Mutating a minibinder against a Methylococcus UPF0250 protein

The target is GNH96_02860, a UPF0250 protein from Methylococcus, or possibly one domain of it. Its binding site spreads across beta strands carrying hydrophobic and basic side chains, along with nearby loops and part of a helix.

Target sequence: MSLDELLDFPCEFPIKVFGSAEGGFAASVEAAVRLAAPELEEVSVTVRASGGGRFVAVTVTITASSQAQIEAIYGRIGTLPGVLMVL

The starting design is a helical minibinder of 93 residues: NNGKISFDRIKELLSIYGPEEAKTEEERRHKKELLEILERIAEEAKSKGLSTDELYKIYKKERKRLKKENFSASDIQSLKGFYKAVKRAIEEQ

This is the structural model for those sequences.
């Protein structure tokens, strides 16, 4: 799907990454985002855990500059171990 | 994604999806409505034993609805990511 049809860049874009609650998962997600888009200055990261503590949702909010940037980020996140779902 | 996803796991992950990050009432309403759509898709896929072709038709219909109702691009992308997760669950059951 082309995001260019839906967005005026630059824009705030939240990406939700669901995975196992392993130590360092949120840091790995942020690192993947920054590696895919080294031009990013600020990246907001929040974490929610499941009631049993087995899973987390890591929300990375960026100021996205293009569809290609967003796609690169999703691609890089998709290669991380422990990722179950990306919204 | 890692290909280790089931319908029950998807529903569990949705339980930690929340609208608390919404900054406006419209954004909050849209995120709540999106969650309801995602839950319905997962439940229907499991209960009816949907094929991936049937899932794709549902996904296209919901995507068209979200565009018509002016949901954000991130909400529409979330629907796409969810469709991929459910598709993997169908393929792996």
């Amino acid at each position: 799907m082309s995001l260019d049809e839906l967005l005026d860049f630059p824009c705030e874009f939240p990406i939700k990454v669901f995975g196992s609650a392993e130590g360092g998962f949120a840091a790995s997600v942020e690192a993947a985002v920054r590696l895919a888009a080294p031009e990013l200055e600020e990246v907001s990261v929040t974490v929610r855990a499941s009631g049993g503590g087995r899973f987390v949702a890591v929300t990375v909010t960026i100021t996205a500059s293009s569809q290609a940037q967003i796609e690169a980020i999703y691609g890089r996140i998709g290669t991380l171990p422990g990722v179950l779902m990306v919204l | 994604n890692n290909g280790k996803i089931s319908f029950d796991r998807i529903k569990e992950l949705l339980s930690i999806y929340g609208p608390e990050e919404a900054k406006t009432e419209e954004e909050r309403r849209h995120k709540k409505e999106l969650l309801e759509i995602l839950e319905r898709i997962a439940e229907e896929a499991k209960s009816k034993g949907l094929s991936t072709d049937e899932l794709y038709k549902i996904y296209k219909k919901e995507r068209k609805r979200l565009k018509k109702e002016n949901f954000s691009a991130s909400d529409i992308q979330s629907l796409k990511g969810f469709y991929k997760a459910v598709k993997r669950a169908i393929e792996e059951q």

Binder helix 1 lies against target Phe18 and Phe55, the following loop meets target Lys16 and Arg48, and helix 4 reaches from target Leu7 to Met85. Each mutant is made from the working design, the best so far. Nothing here is measured: a model predicts every structure and every effect on binding.

Problem: How does N1Y/E21Y/G81W compare with the starting design in affinity?

Solution: It is predicted to fall far short. Binder Tyr1 gains a backbone hydrogen bond to target Gly78, and binder Trp81 reaches target Tyr74 and Leu87, but binder position 21 loses its salt bridge to target Lys16. The blame cannot be assigned to any one mutation.

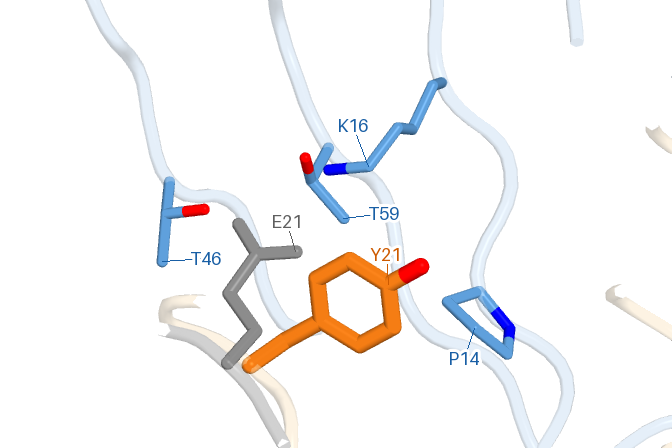
E21Y, old side chain gray and new orange, with target Pro14, Lys16 and Thr59 in blue. These views use one predicted model apiece and draw its polar contacts as dashes; the text goes by what most predictions agree on, which may be fewer bonds.

Problem: Is A73I predicted to strengthen or weaken binding?

Solution: It is predicted to weaken it greatly. Binder Ala73, in helix 4, rests against target Leu7; with isoleucine, the binder cannot be placed reliably. A branched side chain may be too bulky here.

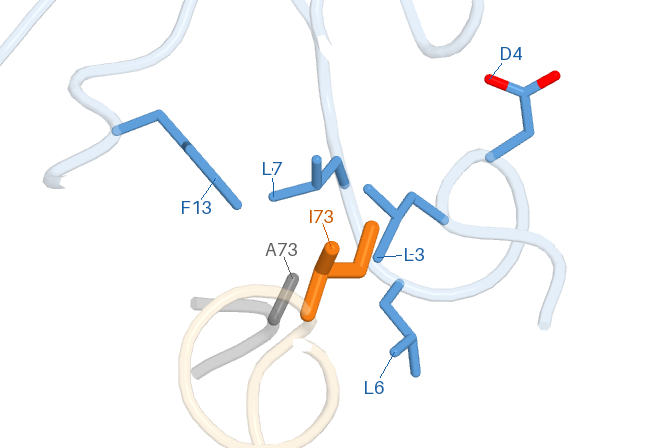
A73I overlaid on the earlier pose, near target Leu6, Leu7 and Phe13.

Problem: Should we expect L13E to enhance or reduce affinity?

Solution: Expect a large reduction. Binder Leu13, in helix 1, sits among target Phe18, Phe55, Leu84 and Met85. Glutamate loses Leu84 and hydrogen-bonds to target Ser50, probably poor compensation for burying a charge in a greasy patch.

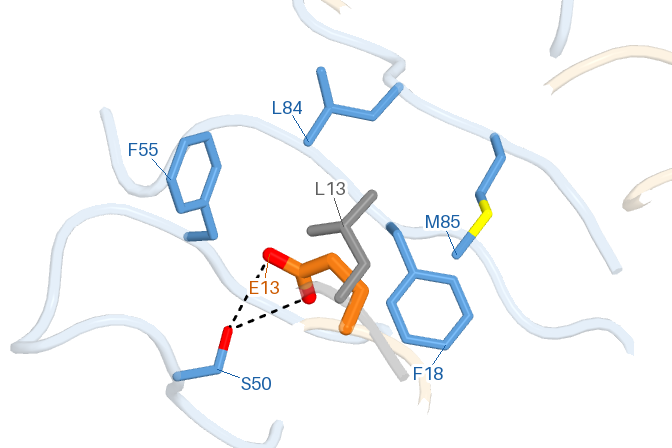
L13E among target Phe18, Ser50, Phe55, Leu84 and Met85.

Problem: What does E21S do to affinity?

Solution: It leaves predicted affinity about unchanged, and is not kept. This binder loop residue trades its salt bridge with target Lys16 for contact with target Pro14, suggesting that the bridge is dispensable.

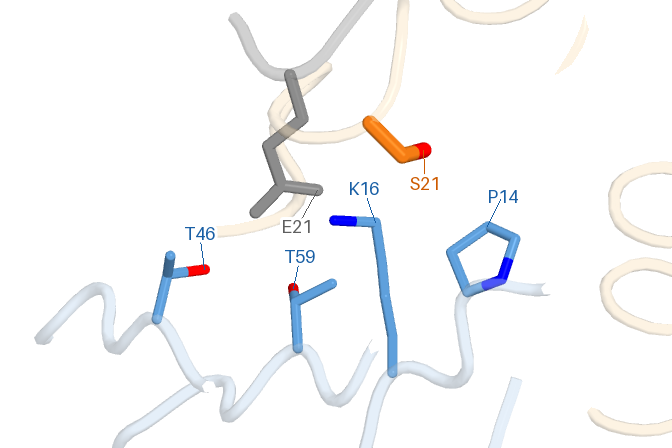
E21S beside target Pro14 and Lys16.

Problem: Does the Y17E mutant hold onto the target as well as before?

Solution: No, its predicted hold is far weaker, and its placement is uncertain. Binder Tyr17, in the same loop, lies against target Lys16 and Leu87. Glutamate could in principle pair with the lysine, but apparently cannot replace the ring's broad packing surface.

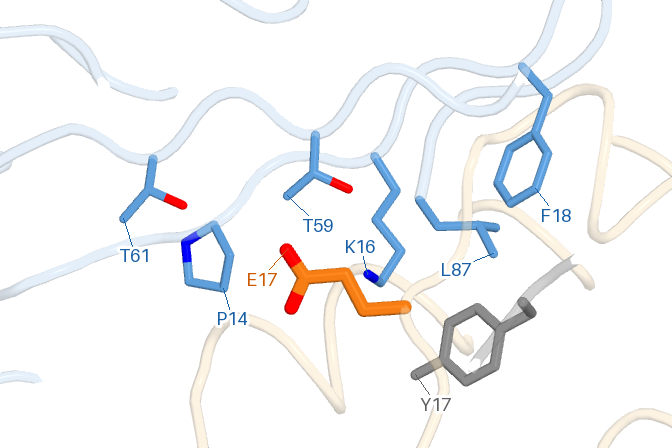
Y17E overlaid on the earlier pose, near target Lys16, Phe18 and Leu87.

Problem: Does R9K/A73L/F82W make this a weaker binder?

Solution: Yes, much weaker in the prediction. Binder Leu73 adds contact with target Glu5, and binder Trp82 with target Phe18, yet binder Leu13 loses target Leu84 and Met85. The larger helix 4 residues may disturb packing elsewhere.

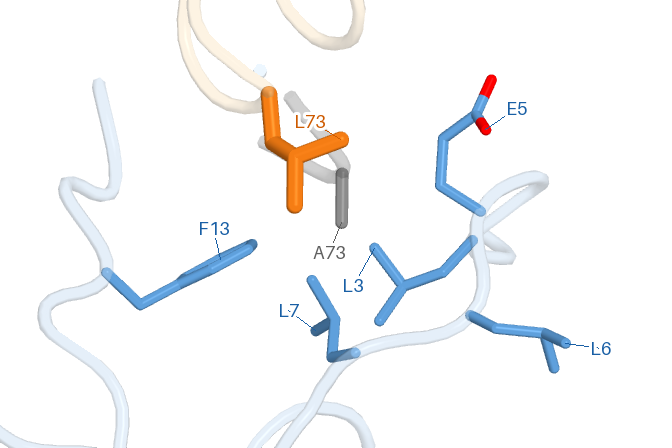
A73L beside target Glu5 and Leu7.

Problem: How does L13I/L38P/A73V compare with the working design?

Solution: Its computed affinity falls far short. Binder Ile13 loses target Leu84, while binder Val73 adds target Phe13. Binder position 38 hardly meets the target, but proline there may disrupt helix 2.

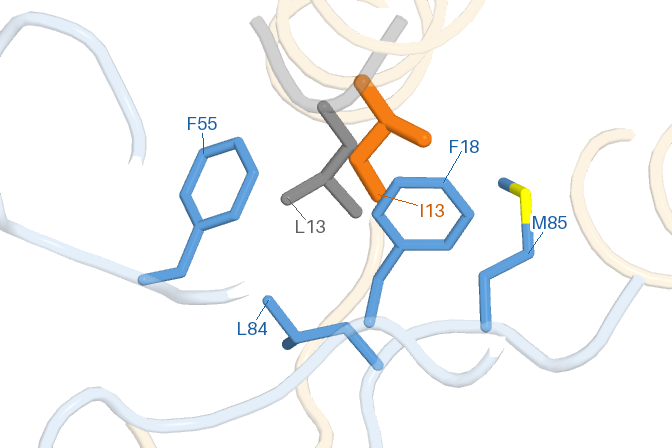
L13I with target Phe18, Phe55, Leu84 and Met85.

Problem: Does L13I alone strengthen or weaken binding?

Solution: It is predicted to weaken it. Isoleucine keeps leucine's hydrophobic partners, while nearby binder Ile16 loses target Val56 and gains a backbone hydrogen bond to target Arg48. Shape seems to matter at binder position 13, as well as greasiness.

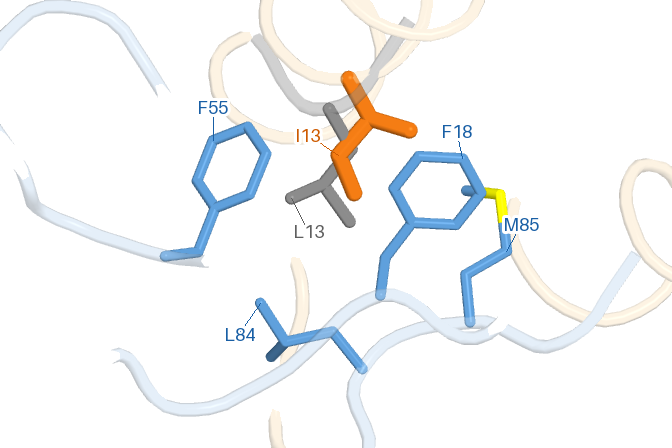
L13I amid target Phe18, Phe55, Leu84 and Met85.

Problem: Is N2D/Y17I/Q77L expected to enhance or reduce affinity?

Solution: It is expected to reduce it sharply. Binder Asp2 finds no lasting partner, and binder Leu77 adds target Leu3. Binder Ile17 leaves target Lys16 and Leu87 for Phe18, while binder Phe82 loses target Met85 and Leu87. Removing the tyrosine is a plausible cause, though not isolated here.

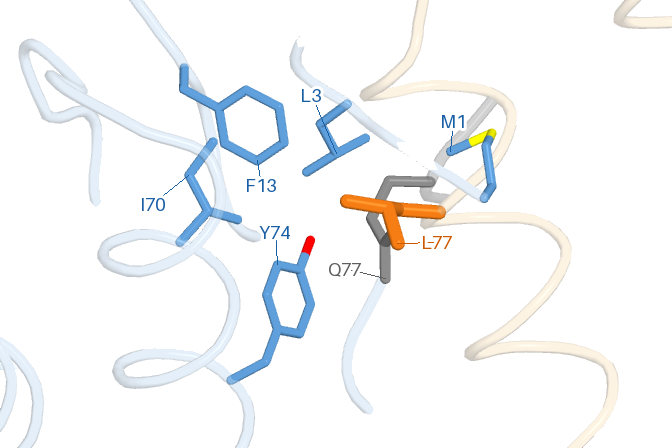
Q77L near target Leu3, Phe13 and Tyr74.

Problem: What does N2F do to affinity?

Solution: It raises predicted affinity, and this mutant becomes the working design. Binder Asn2, in the N-terminal loop, only brushes the target. Phenylalanine settles against target Gly78, Val83 and Val86, and binder Gly3 gains a backbone hydrogen bond with Val83. The ring probably anchors a loose end on nonpolar surface.

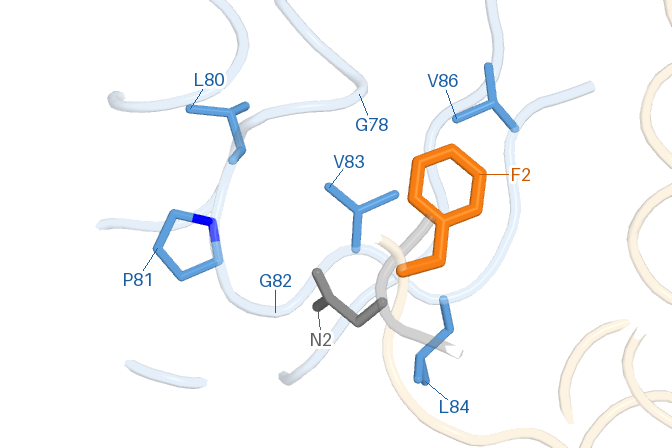
N2F beside target Gly78, Val83 and Val86.

Problem: Does K4G/I16M/E20A hold on as well as the new working design?

Solution: No, it is predicted to hold less well. Binder Met16 keeps isoleucine's partners and adds a backbone hydrogen bond to target Arg48, but binder Ala20 gives up a salt bridge, by now with target Lys16. Binder Gly3 also loses its hydrogen bond, perhaps because a neighboring glycine loosens the loop.

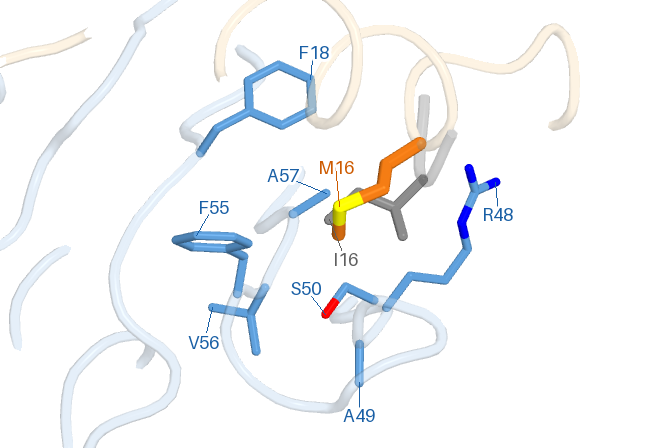
I16M among target Phe18, Arg48, Ser50 and Phe55.

Problem: Does S74V/I76N/G81M make a weaker binder?

Solution: Yes, the model predicts a weaker one. In binder helix 4, Val74 retains target Phe13 and Pro14, Asn76 loses target Glu5, and Met81 packs against target Tyr74, Val86 and Leu87. Binder Gly3 loses its hydrogen bond and binder Arg63 its salt bridge to target Asp4, which may outweigh the added packing.

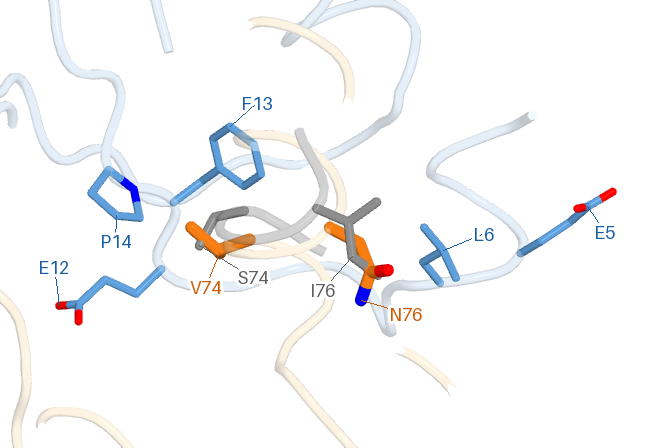
S74V/I76N near target Glu5, Leu6, Phe13 and Pro14.

Problem: How does G18E compare with the working design?

Solution: It matches it closely in predicted affinity and is not kept. Binder Gly18 makes a backbone hydrogen bond to target Lys16; glutamate instead forms a salt bridge with target Arg48. This looks like an even exchange of polar contacts.

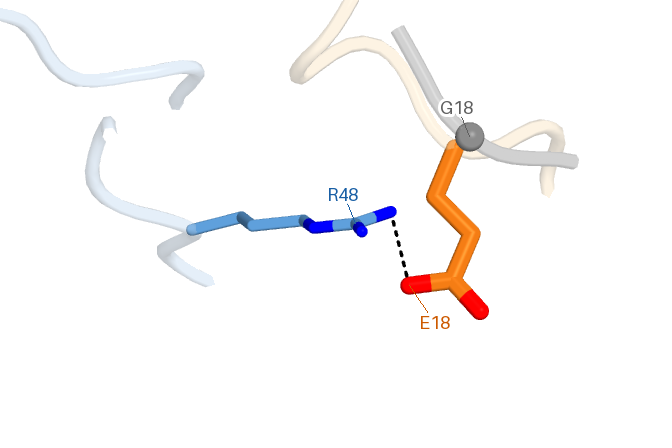
G18E beside target Arg48.

Problem: Is R9Q/I16M/F82L predicted to strengthen or weaken binding?

Solution: It is predicted to strengthen it, and all three mutations join the working design. Binder Gln9 removes a positive charge near target Arg54, probably easing repulsion. Flexible binder Met16 extends its packing to target Arg48 and Ala49, while binder Leu82 only grazes target Met85 and Leu87, where phenylalanine packed. The credit belongs to the set, especially since I16M also appears in a losing mutant.

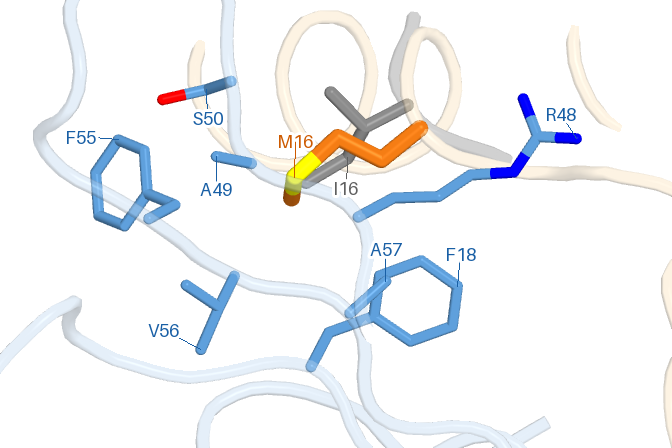
I16M with target Phe18, Arg48, Ala49 and Phe55.

Problem: Should A73V alone enhance or reduce affinity?

Solution: It is expected to reduce it. Valine keeps target Leu7 and gains Leu6 and Phe13, but both it and binder Ile76 lose target Glu5. Every mutant enlarging binder Ala73 fares worse, suggesting a tight space.

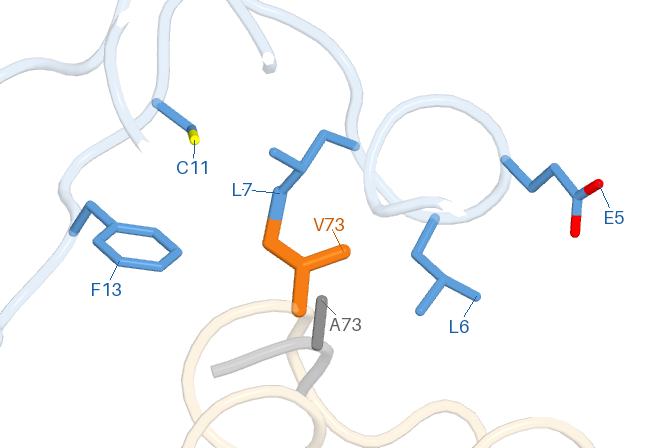
A73V near target Glu5, Leu6, Leu7 and Phe13.

Problem: What does L14G do to affinity?

Solution: It lowers predicted affinity steeply. Binder Leu14 only skims target Met85 and Leu87, so its own contacts explain little. Glycine may destabilize helix 1 and the following loop, where binder Gly18 and Glu20 both lose their bonds to target Lys16.

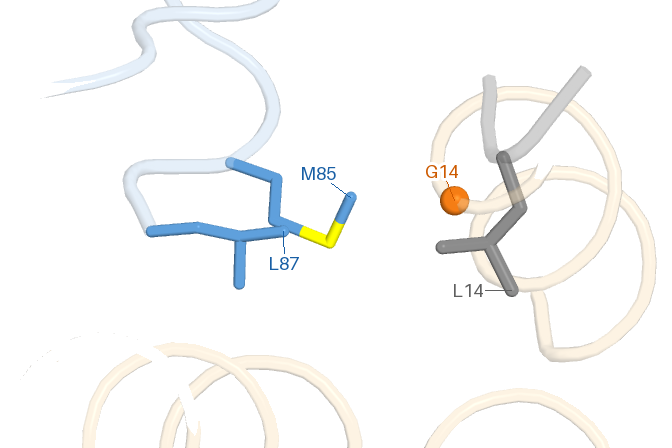
L14G near target Met85 and Leu87.

Problem: Does I5Q/P19A/I76G hold on as well as before?

Solution: No, its modelled hold is far poorer, with no dependable placement to interpret. Beforehand, binder Ile5 rests on target Leu84, binder Ile76 on target Glu5, and binder Pro19 grazes target Arg48. Lost packing and a floppier backbone could both contribute.

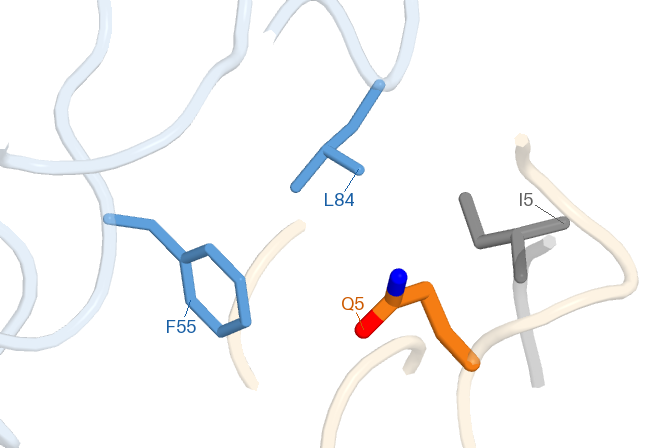
I5Q near target Phe55 and Leu84.

Problem: Does Q77T make this a weaker binder?

Solution: Yes, it is predicted to be weaker. Binder Gln77, in helix 4, hydrogen-bonds to the backbone of target Ser2 and Asp4. Threonine touches target Phe13 and Tyr74 but makes neither bond, probably because it is too short.

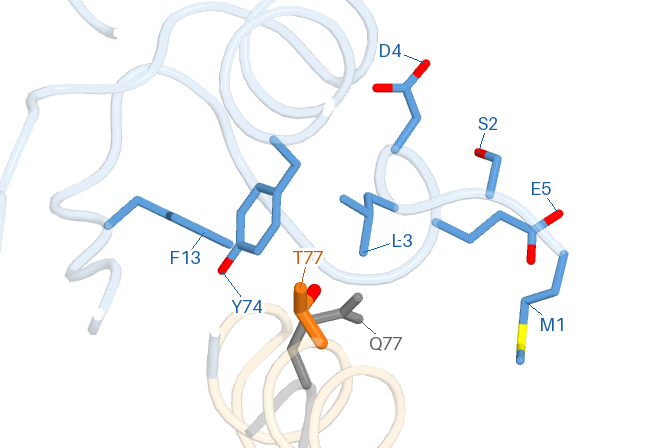
Q77T with target Ser2, Asp4, Phe13 and Tyr74.

The best design carries N2F/R9Q/I16M/F82L and is predicted to bind far better than the start, with a confidently modelled interface.

Final sequence: NFGKISFDQIKELLSMYGPEEAKTEEERRHKKELLEILERIAEEAKSKGLSTDELYKIYKKERKRLKKENFSASDIQSLKGLYKAVKRAIEEQ

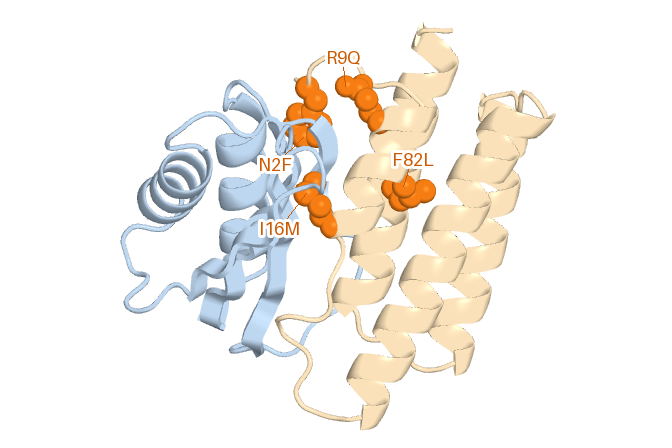
The final complex, target pale blue and binder pale orange, with mutated side chains as orange spheres.

For this target, the predictions favor a hydrophobic center: leucine at binder position 13 against target Phe18, Phe55, Leu84 and Met85, and tyrosine at 17 against target Lys16 and Leu87. Phenylalanine at binder position 2 extends the interface to target Val83 and Val86. Binder Gln9, Met16 and Leu82 are favored as a group. Facing the target's N-terminal loop, the binder does best with small Ala73 and long, hydrogen-bonding Gln77.

The predictions tolerate some polar swaps at binder positions 18 and 21. They disfavor negative charge or beta branching at 13, losing the ring at 17, extra bulk at 73, and glycine at 14, a position that seems to support the interface from behind.